Side-chain swaps in a minibinder against SepF

The target is the cell division protein SepF from the Terrabacteria group.

Target sequence: MGLFKRKAKKKLEFTEYANYKGKDAKKRASLLTSFDRMEYMIVTDNSQETLFKICDTILAGKAVLANFDKLDARDANDMLAFISGVVYAKHGEVYKLDQKLFLFGRKEEYEDGSLYQYVEDTK

Starting binder sequence: NEEELKVKYVAKYIDIYLDLKENKASKEVIEKHIKHLEEMIEKKPRFARIFTIIIVMLKKLLQ

In silico complex, binder last:
Amino acid sequence: MGLFKRKAKKKLEFTEYANYKGKDAKKRASLLTSFDRMEYMIVTDNSQETLFKICDTILAGKAVLANFDKLDARDANDMLAFISGVVYAKHGEVYKLDQKLFLFGRKEEYEDGSLYQYVEDTK
Amino acid sequence: NEEELKVKYVAKYIDIYLDLKENKASKEVIEKHIKHLEEMIEKKPRFARIFTIIIVMLKKLLQ
């Protein structure tokens, strides 16, 4: 495995004023389930920029519900493999909810059970 | 199968990338990993796109 271990680090640490406002927003966000925070994305292309947006969203702590209907199977599968690898690096899970509809989340996003409930509800 | 290998390679090198990013690794260390991935493209051309994407991510750490 890699020689280096990852450590979570806050990216948005700012002035005391920014931290104060961030603390209030963080407190309100903590009342939401992972399902409530989930981001739905219609994937329009297989560009690196689109892929980075999806992966950055997952790594920022939001589950992503990705709709690949606009892509052919080759492009969708190519993106799926990369995004799944990112999810597995964070010990997360990938669920196929429909032909071209996939749920991606880190381990932490599944811990409150809301995403498991959603997966179960879509069966 | 080939899809499982793609996922495993991405997971491996994304884990490394995240570690380098969070620890603010030196330019020298990041460039060493880029060189390794360039070698992997030659060794495993079937996975060249995956390695190329991760190289782009590593290069962004260098600005």

All structures and effects on binding described here are computed, and none has been checked by experiment.

The first variant is Ile14Val, in helix 1 of the binder, where isoleucine rests against the target's Phe82, Val86 and Ala89. The calculation strongly disfavors it and yields no reliable bound arrangement. Valine is only one carbon smaller, which suggests that the starting design depends on filling this hydrophobic patch. The starting design remains the running best.

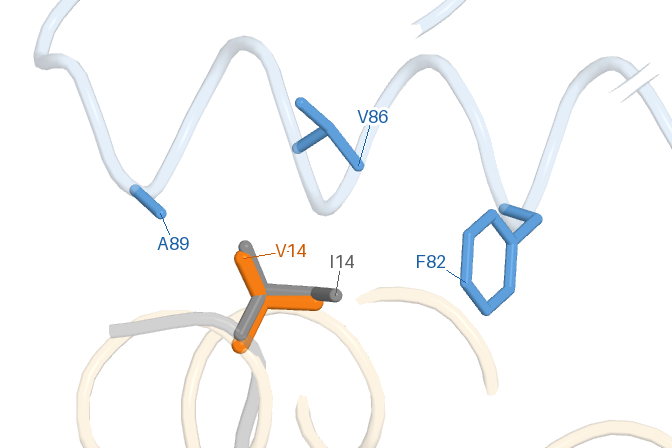
Ile14Val is shown near Phe82, Val86 and Ala89, with the old side chain gray, the new one orange and target residues blue. Here and below, any dashes link polar atoms that lie close in one sampled model; only those that persist from model to model count as bonds in the text.

Glu22Asp shortens an acidic residue of helix 1 that has no lasting contact with SepF. The swap is predicted to be neutral and is not kept. Aspartate also finds no steady partner, which probably explains the indifference, although binder Ile14 loses touch with target Phe82.

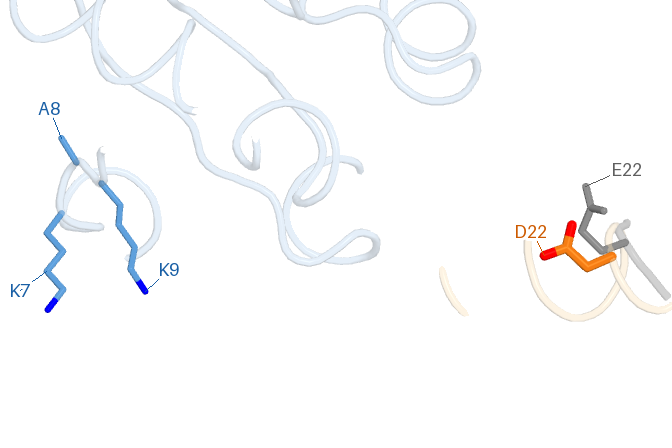
Glu22Asp is drawn with the target's Lys7, Ala8 and Lys9.

In helix 3, Ile53Asn puts an amide in place of a hydrocarbon that touches the target's Gln48, Leu51, Phe52 and Phe82. This variant is favored by the calculation and becomes the running best. Asparagine hydrogen-bonds to Gln48 while staying against both phenylalanines, and binder Val56 now reaches Gln48 too. The likely gain is a polar partner for the glutamine at little cost in packing.

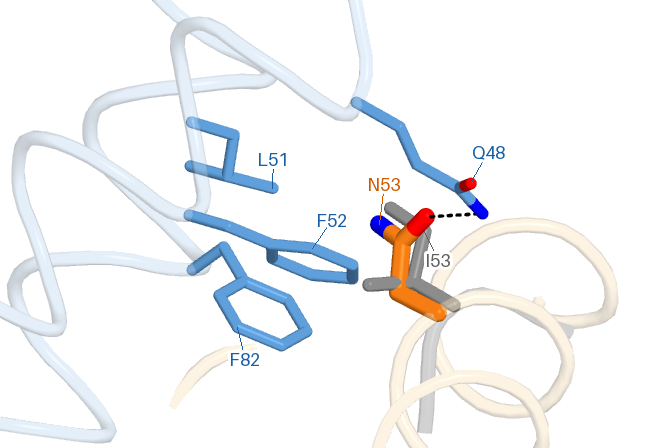
Ile53Asn appears among target residues Gln48, Leu51, Phe52 and Phe82.

Val10Phe enlarges a helix 1 side chain that lies over the target's Phe82 and Gly85. It is predicted to be strongly deleterious, and the binder can no longer be placed with confidence. Glycine has no side chain and lets a neighboring helix come very close, so there is probably no room for a phenyl ring.

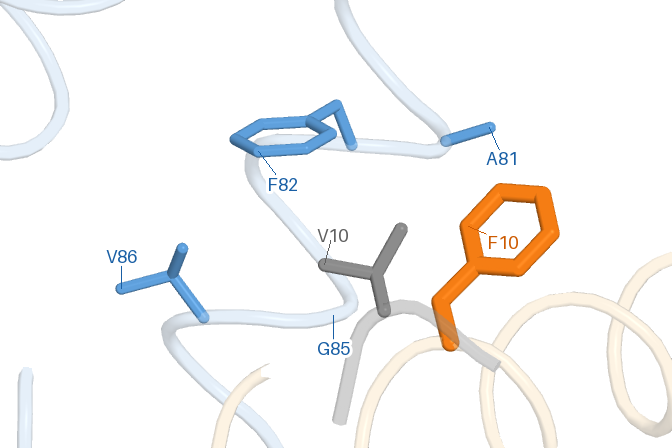
Val10Phe is shown with the target's Ala81, Phe82, Gly85 and Val86.

Ile14Arg/Leu18Arg/Arg49Met alters both contacting helices. In the running best, binder Ile14 meets target Phe82, Val86 and Ala89, binder Leu18 touches target Leu59, and binder Arg49 forms a salt bridge with target Asp78. The combination is heavily disfavored by the calculation, with no dependable model of the complex. Pressing two charged groups into a hydrophobic surface is a plausible cause, but the effects of the three swaps cannot be separated.

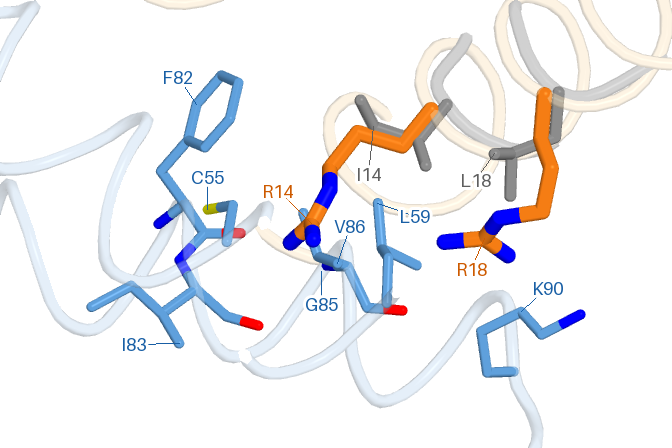
Ile14Arg and Leu18Arg, laid onto the earlier design's pose, are drawn with target Cys55, Leu59, Phe82, Ile83, Gly85, Val86 and Lys90.

Val7Glu brings a carboxylate to helix 1, where valine sits against the target's Ala81 and Ser84. The predicted effect is severely deleterious. Glutamate touches the same residues, so the contacts alone do not explain the result. One possibility is that its charge is partly shielded from water without a positive partner to compensate.

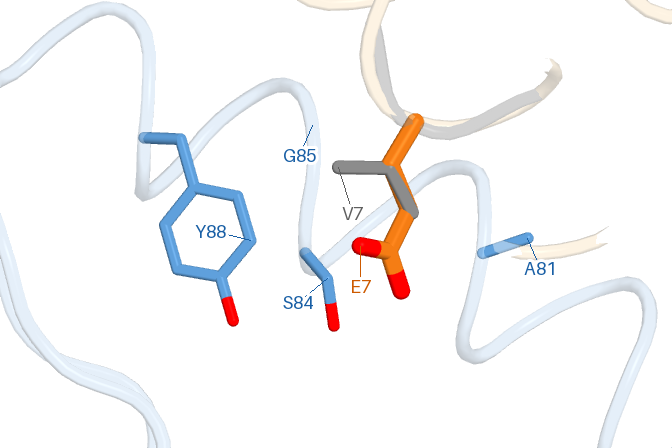
Val7Glu is seen beside target Ala81, Ser84, Gly85 and Tyr88.

Farther along helix 1, Leu18Phe places a ring where leucine contacts the target's Leu59. The calculation has no clear preference, and leucine stays. Phenylalanine keeps that contact and adds target Lys90, while binder Asp15 comes against target Ala89. The site seems to have room for a ring, but additional contacts need not improve predicted binding.

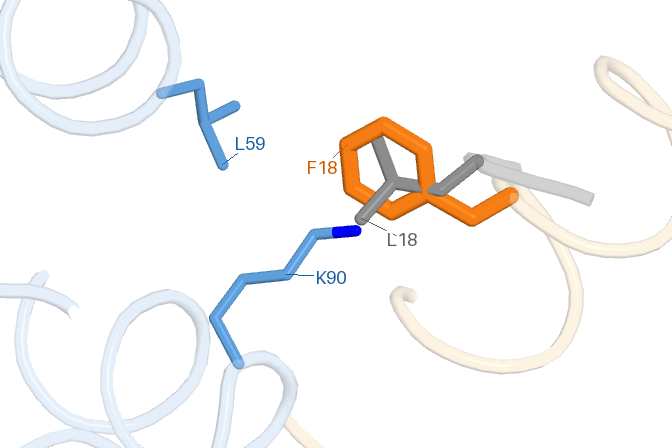
Leu18Phe is shown next to the target's Leu59 and Lys90.

Leu18Met gives the same position, facing target Leu59, an unbranched side chain. This swap is disfavored by the calculation. Methionine still reaches Leu59, but a salt bridge between binder Lys6 and target Asp78 disappears elsewhere. Being more flexible than leucine or phenylalanine, methionine may hold the helix less firmly in place.

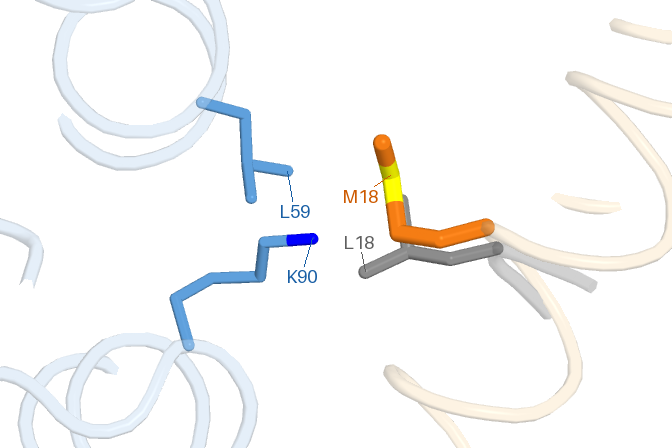
Leu18Met is drawn with target residues Leu59 and Lys90.

Asn53Ser shrinks the helix 3 residue that hydrogen-bonds to the target's Gln48 and leans on its Phe52 and Phe82. The variant is predicted to be deleterious. Serine retains the hydrogen bond and both aromatic neighbors, so no lost partner accounts for the drop. Asparagine may simply fill the space better while offering similar polarity.

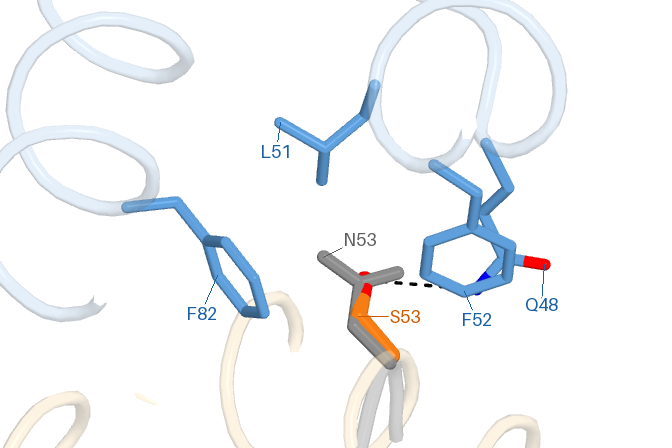
Asn53Ser appears with the target's Gln48, Leu51, Phe52 and Phe82.

Lys6Tyr replaces a helix 1 lysine that pairs with target Asp78 and lies against target Ala81. The calculation disfavors it by a wide margin. Tyrosine preserves the alanine contact but cannot form the salt bridge. The lost charge pair, the bulk of the ring, or both could be responsible.

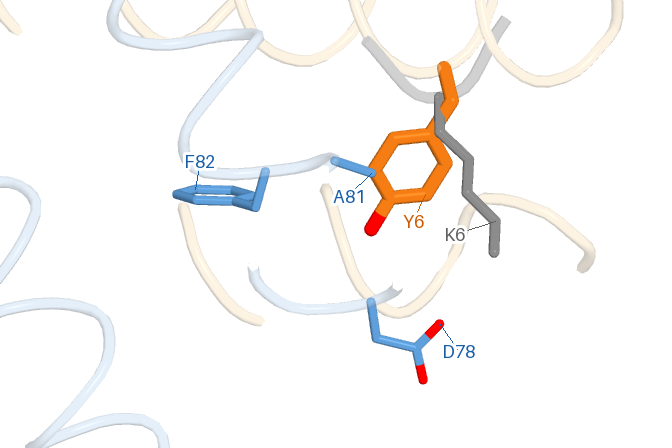
Lys6Tyr is shown near target Asp78, Ala81 and Phe82.

Arg49Tyr makes a similar exchange in helix 3, where arginine also forms a salt bridge with the target's Asp78. It is predicted to be beneficial and joins Ile53Asn in the running best. The tyrosine lies against Asp78, binder Asn53 gains target Leu51, and binder Lys60 gains target Phe52. Meanwhile, in the binder's helix 1, Lys6 loses its salt bridge, Val7 loses target Ala81 and Ala11 loses target Gly85. The binder may be settling toward helix 3, with packing there outweighing the lost charge pairs.

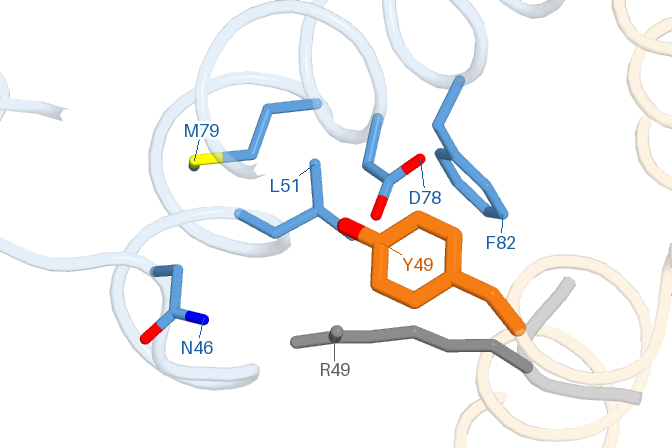
Arg49Tyr is drawn among the target's Asn46, Leu51, Asp78, Met79 and Phe82.

Next comes Glu3Gln/Ile14Val/Ile50Tyr. In the binder's helix 1, Glu3 only grazes target Ala81, and Ile14 now touches target Val86 and Ala89; in its helix 3, Ile50 rests on target Phe82. The calculation favors this variant, and all three swaps pass into the running best. Gln3 hydrogen-bonds to the backbone of target Asn77, and Val14 keeps both of the isoleucine's partners. Tyr50 spreads across the target's Asp78, Ala81 and Phe82 and hydrogen-bonds to the aspartate.

Helix 1 also readjusts. Binder Val7 and Ala11 recover target Ala81 and Gly85, respectively, and binder Leu18 reaches target Lys90, while binder Lys6 leaves target Ala81 and Ala11 leaves target Tyr88 and Ala89. Notice that Ile14Val, strongly disfavored in the starting design, is tolerated here. Perhaps the larger Tyr50 supplies packing around target Phe82 that valine cannot, although no single swap can be given the credit.

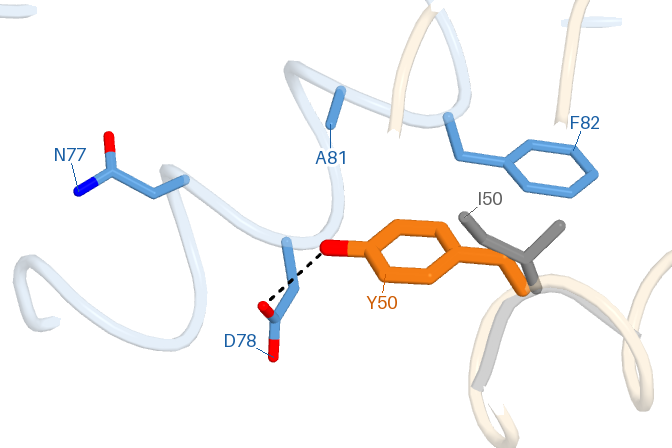
Ile50Tyr is shown with target Asn77, Asp78, Ala81 and Phe82.

Ala11Ser adds a hydroxyl to the small helix 1 residue facing the target's Gly85. The prediction is neutral, so alanine is retained. Serine stays against the glycine and hydrogen-bonds to the backbone of target Ala89. That bond may do no more than repay the cost of taking the hydroxyl out of water.

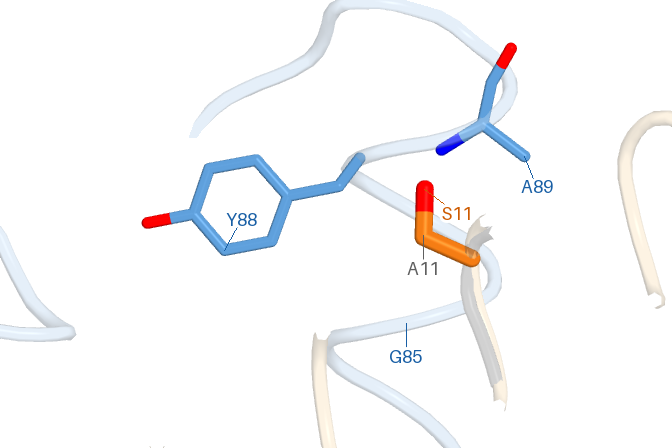
Ala11Ser is seen alongside the target's Gly85, Tyr88 and Ala89.

Asp15Met exchanges a helix 1 acid that just brushes target Ala89 for a longer, nonpolar residue. It is neither favored nor disfavored by the calculation and is not carried forward. Methionine makes fuller contact with the alanine, but this spot probably lies at the rim of the interface, where little surface is buried.

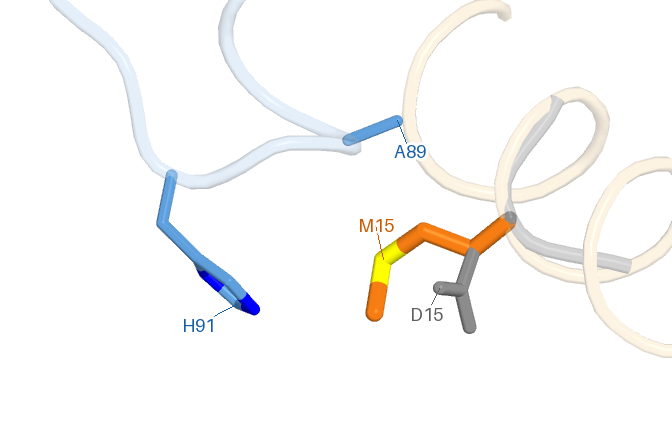
Asp15Met is drawn near target Ala89 and His91.

Gln3Arg/Val14Leu/Tyr49His changes three contacting residues of the binder. Gln3 bonds to the backbone of target Asn77, Val14 meets target Val86 and Ala89, and Tyr49 lies against target Asp78. Together the swaps are predicted to be highly deleterious. No trustworthy complex emerges, so there are no new contacts to interpret. Leucine branches differently from valine and isoleucine and might fit poorly, but either of the other swaps could be the cause.

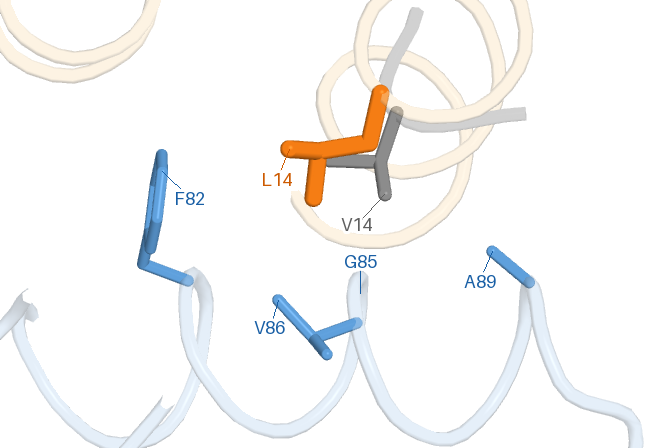
Val14Leu appears with the target's Phe82, Gly85, Val86 and Ala89.

Asn53Phe introduces a ring where the helix 3 asparagine hydrogen-bonds to the target's Gln48 and touches its Leu51, Phe52 and Phe82. The calculation strongly disfavors the swap. Phenylalanine contacts all of these residues but forms no hydrogen bond. It probably crowds the site while depriving the glutamine of a polar partner.

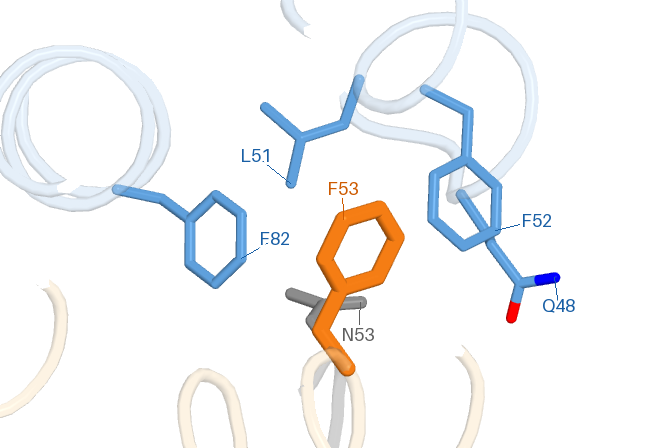
Asn53Phe is shown among target Gln48, Leu51, Phe52 and Phe82.

Val14Ile/Tyr50Ile/Asn53Ile restores three of the binder's original isoleucines. It replaces the valine on target Val86 and Ala89, along with the tyrosine and asparagine that touch target Phe82 and hydrogen-bond to target Asp78 and Gln48, respectively. This variant is predicted to be deleterious. Both hydrogen bonds vanish, binder Ile50 hardly reaches Phe82, and binder Val56 loses Gln48. Binder Ile14 does regain Phe82, and binder Lys6 recovers target Ala81 and its salt bridge to Asp78, but these gains apparently do not offset the losses along helix 3.

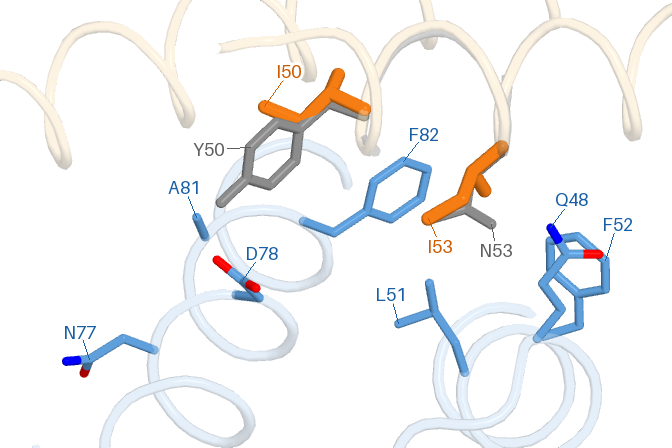
Asn53Ile and Tyr50Ile are drawn with the target's Gln48, Leu51, Phe52, Asn77, Asp78, Ala81 and Phe82.

The best design overall is therefore Glu3Gln/Ile14Val/Arg49Tyr/Ile50Tyr/Ile53Asn. The calculation strongly favors it over the starting design, and its interface is modeled with confidence.

Final binder sequence: NEQELKVKYVAKYVDIYLDLKENKASKEVIEKHIKHLEEMIEKKPRFAYYFTNIIVMLKKLLQ

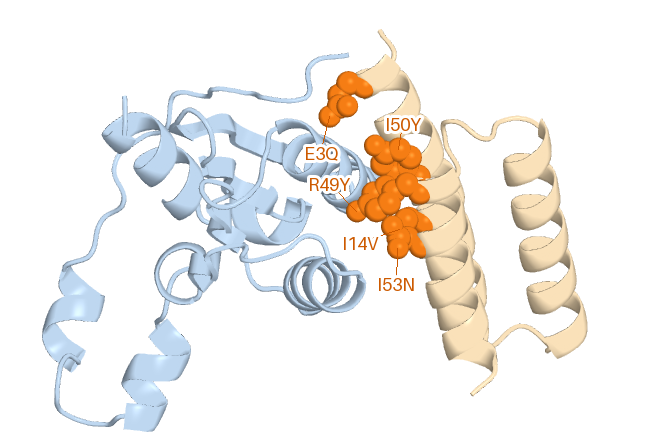
The whole final complex shows the target in pale blue and the binder in pale orange, with side chains that differ from the start as orange spheres.

The predictions favor a binder that covers the hydrophobic surface around SepF's Phe82 with two helices and adds hydrogen bonds at its borders. On binder helix 1, they favor compact side chains: Val7 against target Ala81, Ser84 and Tyr88, and Val10 and Ala11 over target Gly85, with serine also tolerated at position 11. Position 14 suits isoleucine or valine against target Val86 and Ala89, though valine is accepted only alongside other swaps. Position 18 takes leucine or phenylalanine against target Leu59, and binder Gln3, part of a favored combination, reaches the backbone of target Asn77.

On binder helix 3, the predictions favor asparagine at position 53, where it bonds to target Gln48 while fitting against target Phe52 and Phe82. They prefer tyrosine to arginine at position 49, and the best design has another tyrosine at position 50, spanning target Asp78 and Phe82. Binder Ile54, Val56, Met57 and Lys60 complete the cover of the two phenylalanines, although their preferences are untested.

The swaps to avoid, according to the predictions, are aromatic rings at binder positions 6, 10 and 53, glutamate at 7, methionine at 18, serine or isoleucine at 53, and probably arginines at 14 and 18. Throughout, a close match of size and polarity appears to matter more than simply adding contacts or preserving salt bridges.